Client: The target is a DUF3219 domain-containing protein from Marinococcus, or possibly one domain of it: MIYIDSRAFQEETLRRYDRTEEGKQLVEFTFLVTHEEYHDVTVLLYENDFNVQVGESEPFQAEILQYSTDTVNLYEPGSRSRYTLALIEKLTEEPQLFG

My starting nanobody is: QVQLVESGGGLVQPGGSLRLSCAASGSDFSFYAHGWYRQAPGKQRELVAHIDSGGYPYYADSVKGRFTISRDNAKNTVYLQMNSLKPEDTAVYYCNEMPPFHGGGTVRVRPGFISWGQGTQVTVSS

The two are predicted to dock like this:
């Protein structure tokens, strides 16, 4: 179970959960998004500033490093798409930038 | 360099209408998704509407039936038609441009992957 801002995501595959060479947490996982969930997931991910918790591990603040989706058309009722999402830690001592 | 410029905000009475425009430059406009967000004082920024690269619109429940998002790819412009305005619609409205979250492919996110305008004030008051 992976939590993004307290929203629970059941990962299909946890592809990576380790630190980069710079010491930043990195998590990459796959999950399914349904037609009914598409709007809420899109709005959440567009915030691009998350509290992330992998299972019972210590939470970290993250932004999106990379994502991909399959070619499924989520506008069709009953459809679901596989997302691959890579999240990378933001350092807590960096100034917040409002752009 | 992507630049987004909002216009069309102002003061309007309840029940009135406004049309917001967001002119984009420096990008291949038709490949991106665009959205309108708003932020009232002391509140978090919230989605109002977005239109994906295929032209499919989405609306927050609070604005469905009153607001219409559209775009004109020839003019690189996104619009928000706001009808039946209420005091709770009072906010700074921002447009943005971002990669779509559907249709396949891989997006590597970099600084500036979401581009934001500076905002336009909408005030709905008697």
């Amino acid at each position: 179970m992976i939590y993004i801002d307290s929203r629970a995501f059941q990962e299909e595959t946890l592809r990576r959960y380790d630190r980069t060479e710079e010491g930043k947490q990195l998590v990459e996982f796959t999950f399914l998004v349904t037609h009914e969930e598409y709007h809420d997931v899109t709005v959440l991910l567009y915030e691009n500033d998350f509290n992330v918790q992998v299972g019972e591990s210590e939470p970290f603040q993250a932004e999106i490093l990379q994502y991909s989706t399959d070619t499924v058309n989520l506008y069709e009722p009953g459809s679901r798409s596989r997302y691959t999402l890579a999240l990378i830690e933001k350092l807590t001592e960096e100034p917040q930038l409002f752009g | 360099q992507v630049q987004l410029v909002e216009s069309g905000g102002g003061l309007v009475q309840p029940g009135g209408s406004l049309r917001l425009s967001c002119a984009a430059s420096g990008s291949d406009f038709s490949f991106y998704a665009h959205g309108w967000y708003r932020q009232a004082p002391g509140k978090q920024r919230e989605l109002v509407a977005h239109i994906d690269s295929g032209g499919y619109p989405y609306y927050a429940d609070s604005v469905k039936g009153r607001f219409t998002i559209s775009r004109d790819n020839a003019k690189n412009t996104v619009y928000l038609q706001m009808n039946s305005l209420k005091p709770e619609d009072t906010a700074v409205y921002y447009c943005n441009e971002m990669p779509p979250f559907h249709g396949g492919g891989t997006v590597r996110v970099r600084p500036g992957f979401i581009s934001w305008g500076q905002g336009t004030q909408v005030t709905v008051s008697s």

Where does it sit?

Consultant: Across a helical stretch from target His35 to Glu47, a strand from Ile64 to Thr69, and the loop running on to Tyr75. The binder's CDR3 pairs with that strand, while CDR2 lies near target His39 and Tyr75. Numbering is sequential along each chain, not an antibody scheme. Every structure and outcome here comes from computation, not experiment.

Client: What happens with tryptophan in place of both Tyr56 and Tyr58, in CDR2?

Consultant: The design ranks better and becomes the incumbent, the one to beat. Tyr56 touches only target Tyr75, whereas Trp56 also reaches His35, Tyr38, His39 and Leu74. Binder position 58 rests on target His39 either way. The broader ring at 56 plausibly covers more of this aromatic patch, though the changes are not separated.

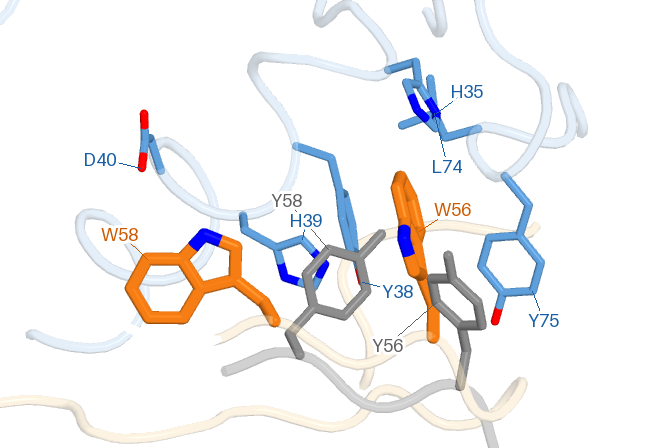
Tryptophan in place of Tyr56 and Tyr58 near target His35, Tyr38, His39, Leu74 and Tyr75, with old side chains gray, new ones orange and target residues blue. Only one of the repeated predictions is pictured each time, with dashes for its possible hydrogen bonds; some don't hold up in repeat predictions, and the text doesn't count them.

Client: And valine in place of Asp52 in CDR2, with leucine in place of His102 in CDR3?

Consultant: The ranking is essentially level, so the incumbent stays. Val52 still touches target Tyr38 and Tyr75 but cannot make aspartate's hydrogen bonds to them. Leu102 keeps histidine's contacts with those rings and adds target Leu74. Extra nonpolar contact may offset the lost bonds.

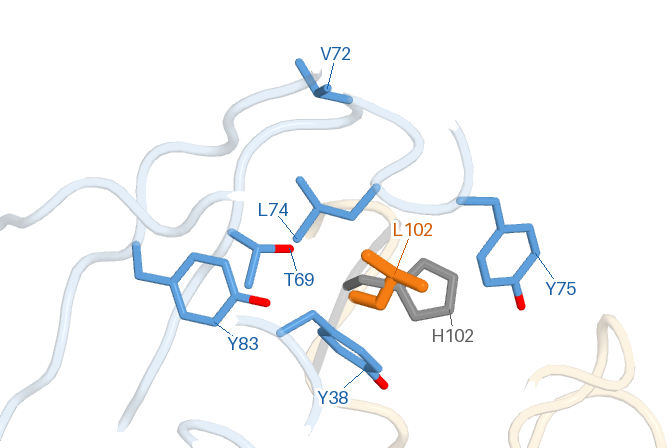
Leucine in place of His102, beside target Tyr38, Leu74 and Tyr75.

Client: What about aspartate in place of Gly54 and tyrosine in place of Trp56, both in CDR2?

Consultant: That step ranks worse. Gly54's backbone hydrogen bond to target Tyr75 gives way to simple contact, and Tyr56 retains only target His39 from the patch tryptophan covers. Either loss could be responsible.

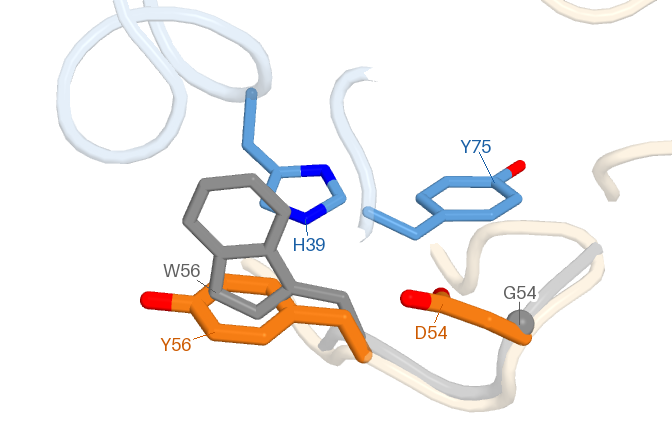
Aspartate in place of Gly54 and tyrosine in place of Trp56 near target His39 and Tyr75, with the old binder laid onto the new pose.

Client: Suppose tyrosine in place of Trp56 comes with leucine in place of Ile114, in CDR3.

Consultant: The calculation strongly disfavors it. It finds no reliable binding arrangement, so there are no new contacts to read. Ile114 only grazes target Tyr46, which makes losing the broadly packed Trp56 the likelier cause, though not a proven one.

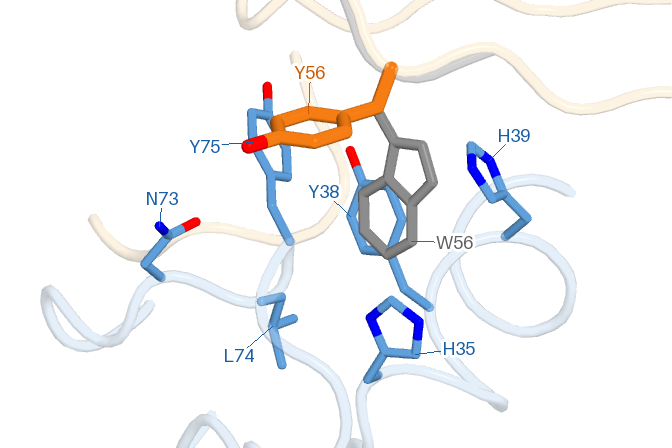
Tyrosine in place of Trp56 near target His35, Tyr38, His39, Leu74 and Tyr75, with the variant laid onto the earlier pose.

Client: How about methionine in place of Phe101 and valine in place of Gly105, in CDR3?

Consultant: This ranks far better, and both changes carry forward. Like phenylalanine, Met101 nestles against target Thr42, Leu45, Tyr46 and Tyr67; it stops packing on Tyr83 but keeps a backbone hydrogen bond to it. Val105 preserves backbone pairing with target Thr69, adds another hydrogen bond there and touches Tyr67. Flexible methionine may fit the hollow more easily, and valine's branching suits an extended strand, but the credit belongs to the pair.

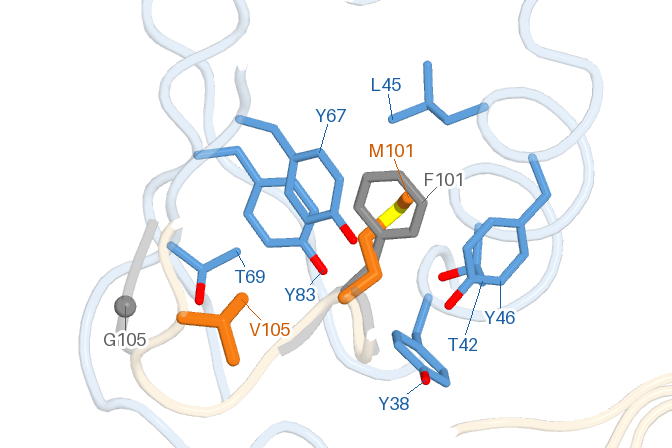
Methionine in place of Phe101 and valine in place of Gly105, among target Thr42, Leu45, Tyr46, Tyr67, Thr69 and Tyr83.

Client: Take tyrosine in place of Asp52, with glutamate in place of Pro100 in CDR3.

Consultant: Together they are expected to hurt. Tyr52 hydrogen-bonds to target His39, and Glu100 takes over aspartate's bonds to target Tyr38 and Tyr75. Meanwhile binder Trp56 loses its packing on target His39 and Leu74, suggesting that the bulky newcomer at 52 crowds it.

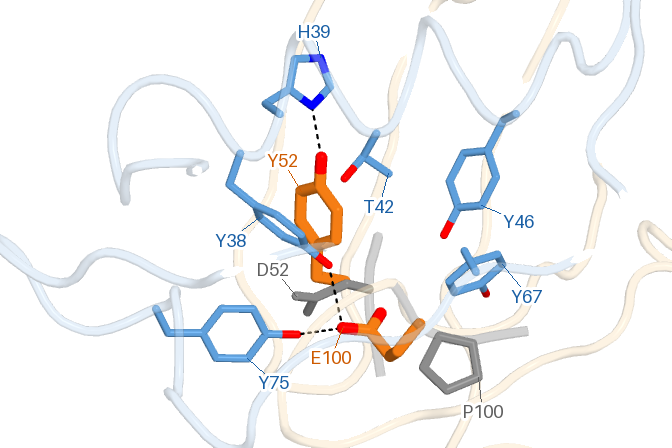
Tyrosine in place of Asp52 and glutamate in place of Pro100, near target Tyr38, His39, Tyr67 and Tyr75.

Client: What does serine in place of Val107, in CDR3, do?

Consultant: It ranks far worse. Both residues pair with the backbone of target Tyr67 and touch that residue, so the direct contacts explain little. Elsewhere, binder Pro99 and Gly103 lose backbone hydrogen bonds to target Tyr67 and Thr69. I infer that valine's nonpolar bulk and preference for strands steady the loop.

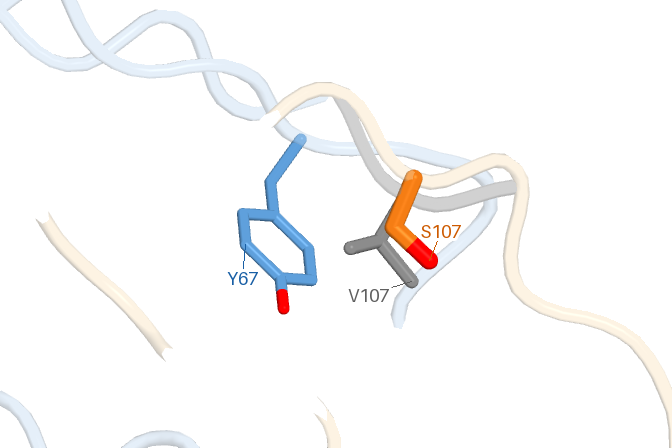
Serine in place of Val107, beside target Tyr67.

Client: And tyrosine in place of Trp56 with phenylalanine in place of Met101?

Consultant: That combination is heavily disfavored. Tyr56 keeps only target Tyr75, while Phe101 contacts the same residues as methionine. The visible loss is mainly at 56, consistent with the other tyrosine variants there, but phenylalanine may contribute.

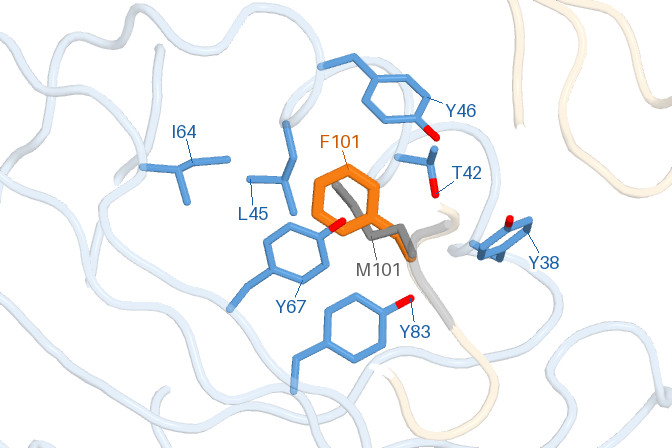
Phenylalanine in place of Met101, among target Thr42, Leu45, Tyr46, Tyr67 and Tyr83.

Client: What about tyrosine in place of Pro57, in CDR2?

Consultant: The calculation has no real preference, and proline stays. Pro57's backbone hydrogen-bonds to target His39, whereas Tyr57 only brushes it. Apparently the bond is dispensable and the ring finds little to cover.

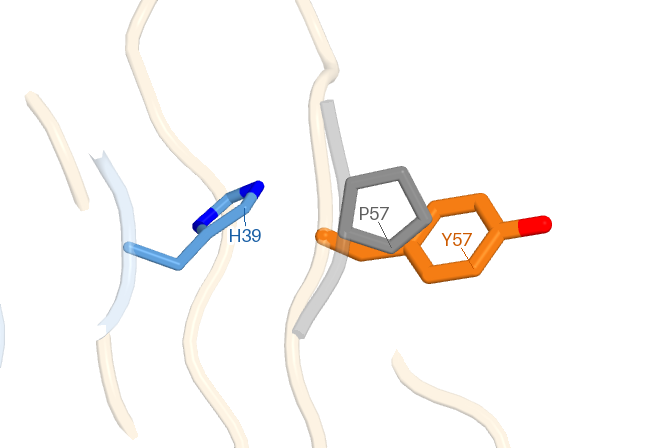
Tyrosine in place of Pro57, near target His39.

Client: Consider tyrosine in place of Asp52 with phenylalanine in place of Val109, in CDR3.

Consultant: The result ranks much worse. Phe109 keeps valine's backbone pairing with target Leu65 and contact with Ile64, but trades packing on Leu65 for Asn48 and Tyr67. Tyr52 swaps aspartate's hydrogen bonds for one to target His39, and binder Trp56 again loses packing on His39 and Leu74. That recurrence implicates position 52 without clearing 109.

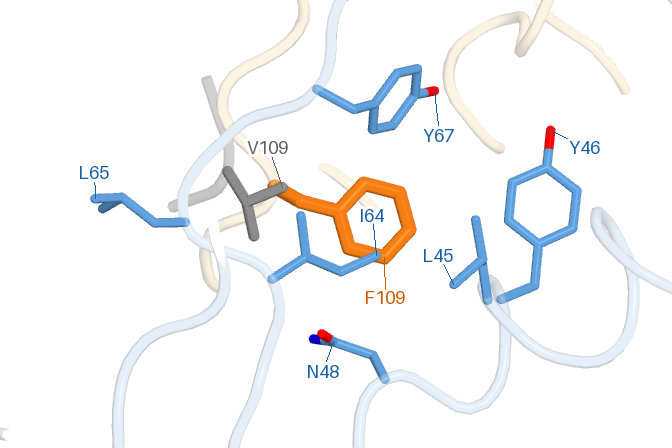
Phenylalanine in place of Val109, near target Asn48, Ile64, Leu65 and Tyr67.

Client: How do valine in place of Met98, in CDR3, and glutamate in place of His102 fare?

Consultant: They are expected to hurt badly. The binder shifts, and position 98 moves from target Tyr46 to Tyr38, His39 and Thr42. His102 touches target Tyr38, Asn73, Leu74 and Tyr75 and hydrogen-bonds to Leu74's backbone; Glu102 keeps only Tyr75. A negative charge may sit poorly among these rings, though shortening 98 could also drive the shift.

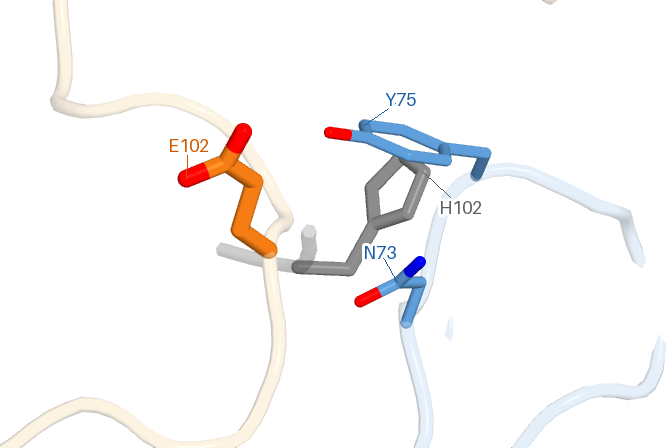
Glutamate in place of His102 near target Asn73 and Tyr75, with the old binder laid onto the new pose.

Client: And methionine in place of His102?

Consultant: That ranks better and becomes the incumbent. Met102 keeps all of histidine's packing partners while giving up the hydrogen bond to target Leu74. Elsewhere, binder Arg45 gains a salt bridge to target Glu47. A pliable, nonpolar side chain seems to suit this spot better than that hydrogen bond does.

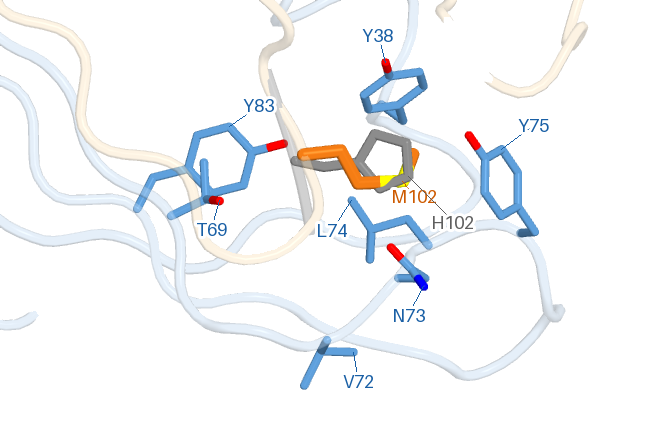
Methionine in place of His102, among target Tyr38, Asn73, Leu74 and Tyr75.

Client: What about glycine in place of Pro100?

Consultant: It ranks about the same, so proline remains. Both make a backbone hydrogen bond to target Tyr67, which suggests proline's ring is not essential.

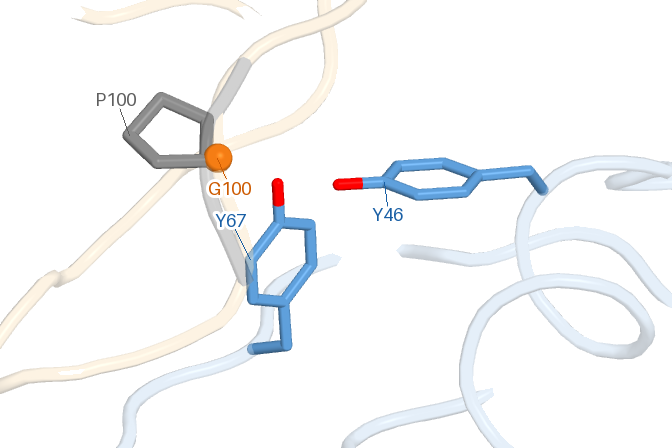
Glycine in place of Pro100, near target Tyr46 and Tyr67.

Client: And valine in place of Pro99, in CDR3?

Consultant: The calculation disfavors it. The backbone hydrogen bonds to target Tyr46 and Tyr67 survive, but binder Asp52 loses its bond to target Tyr38, and binder Met101 its packing on target Tyr83. Proline's rigidity may help position the loop.

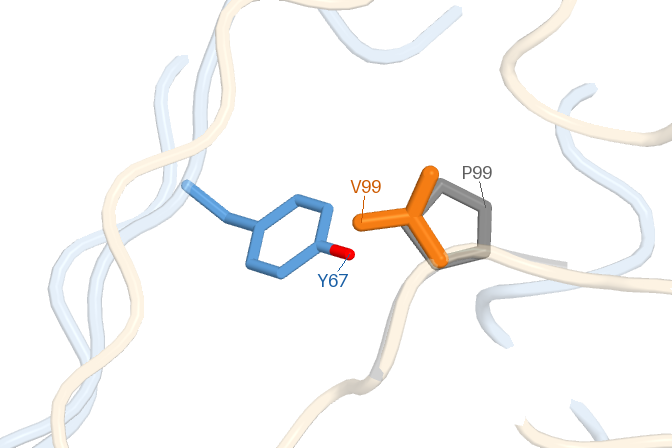
Valine in place of Pro99, beside target Tyr67.

Client: Suppose valine in place of Ser53, in CDR2, comes with isoleucine in place of Pro100.

Consultant: The design ranks far worse. Position 53 hardly reaches target Tyr75 either way, and Ile100 keeps the backbone bond to target Tyr67. Binder Asp52 loses its hydrogen bond to target Tyr38, but the contacts do not account for so large a drop.

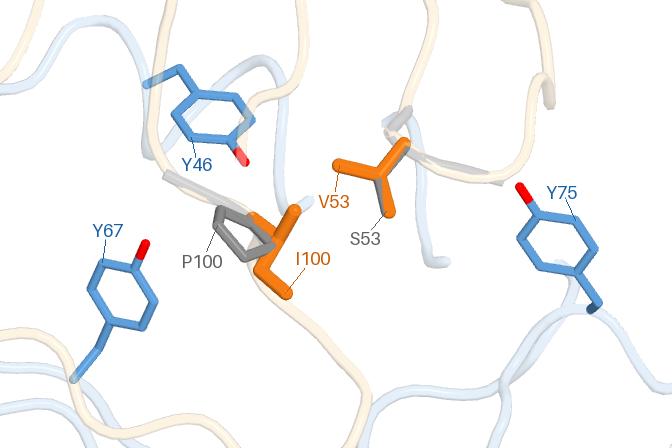
Valine in place of Ser53 and isoleucine in place of Pro100, near target Tyr46, Tyr67 and Tyr75.

Client: What about tyrosine in place of both Met98 and Val105?

Consultant: That step is expected to hurt. Tyr98 rests on target Tyr46 just as methionine does. Tyr105 keeps backbone pairing with target Thr69 but loses valine's additional hydrogen bond to it. The rings apparently add bulk without useful contact, and either could be at fault.

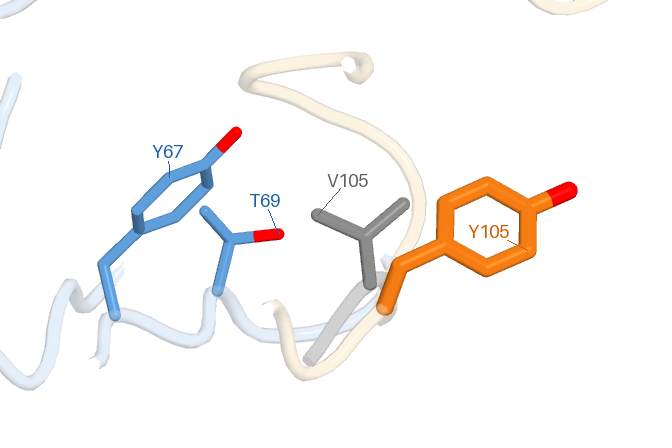
Tyrosine in place of Val105, near target Tyr67 and Thr69.

Client: So which design comes out on top?

Consultant: The one carrying Trp56, Trp58, Met101, Met102 and Val105. It ranks far better than the start, and its predicted interface is confident.

Its sequence is: QVQLVESGGGLVQPGGSLRLSCAASGSDFSFYAHGWYRQAPGKQRELVAHIDSGGWPWYADSVKGRFTISRDNAKNTVYLQMNSLKPEDTAVYYCNEMPPMMGGVTVRVRPGFISWGQGTQVTVSS

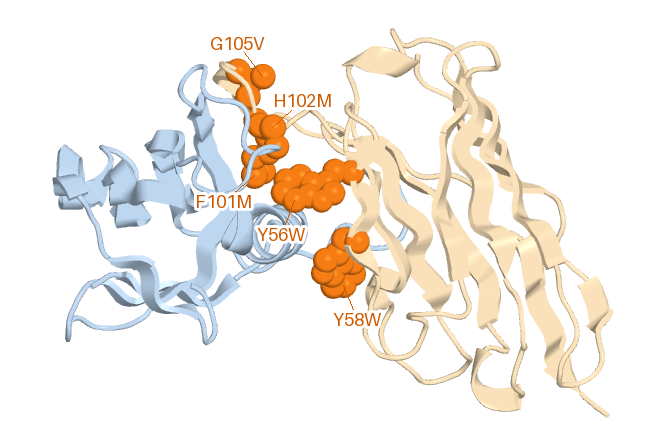
The whole final complex, with the target pale blue, the binder pale orange and side chains that differ from the start as orange spheres.

Client: What does this target want from a binder?

Consultant: The predictions favor a CDR3 that pairs its backbone with the target from Leu65 to Asp70, with valine at binder 105, 107 and 109 and proline at 99. They favor flexible, nonpolar methionines at binder 101, against target Thr42, Leu45, Tyr46 and Tyr67, and at 102, against target Tyr38, Leu74 and Tyr75. In CDR2, they favor a broad tryptophan at 56 spanning the target's helix and loop, supported by Trp58 and a compact residue at 52.

Single changes argue against serine at binder 107 and valine at 99. Paired changes argue, less firmly, against tyrosine at 52 or 56, glutamate at 102, and aromatic rings at 105 or 109.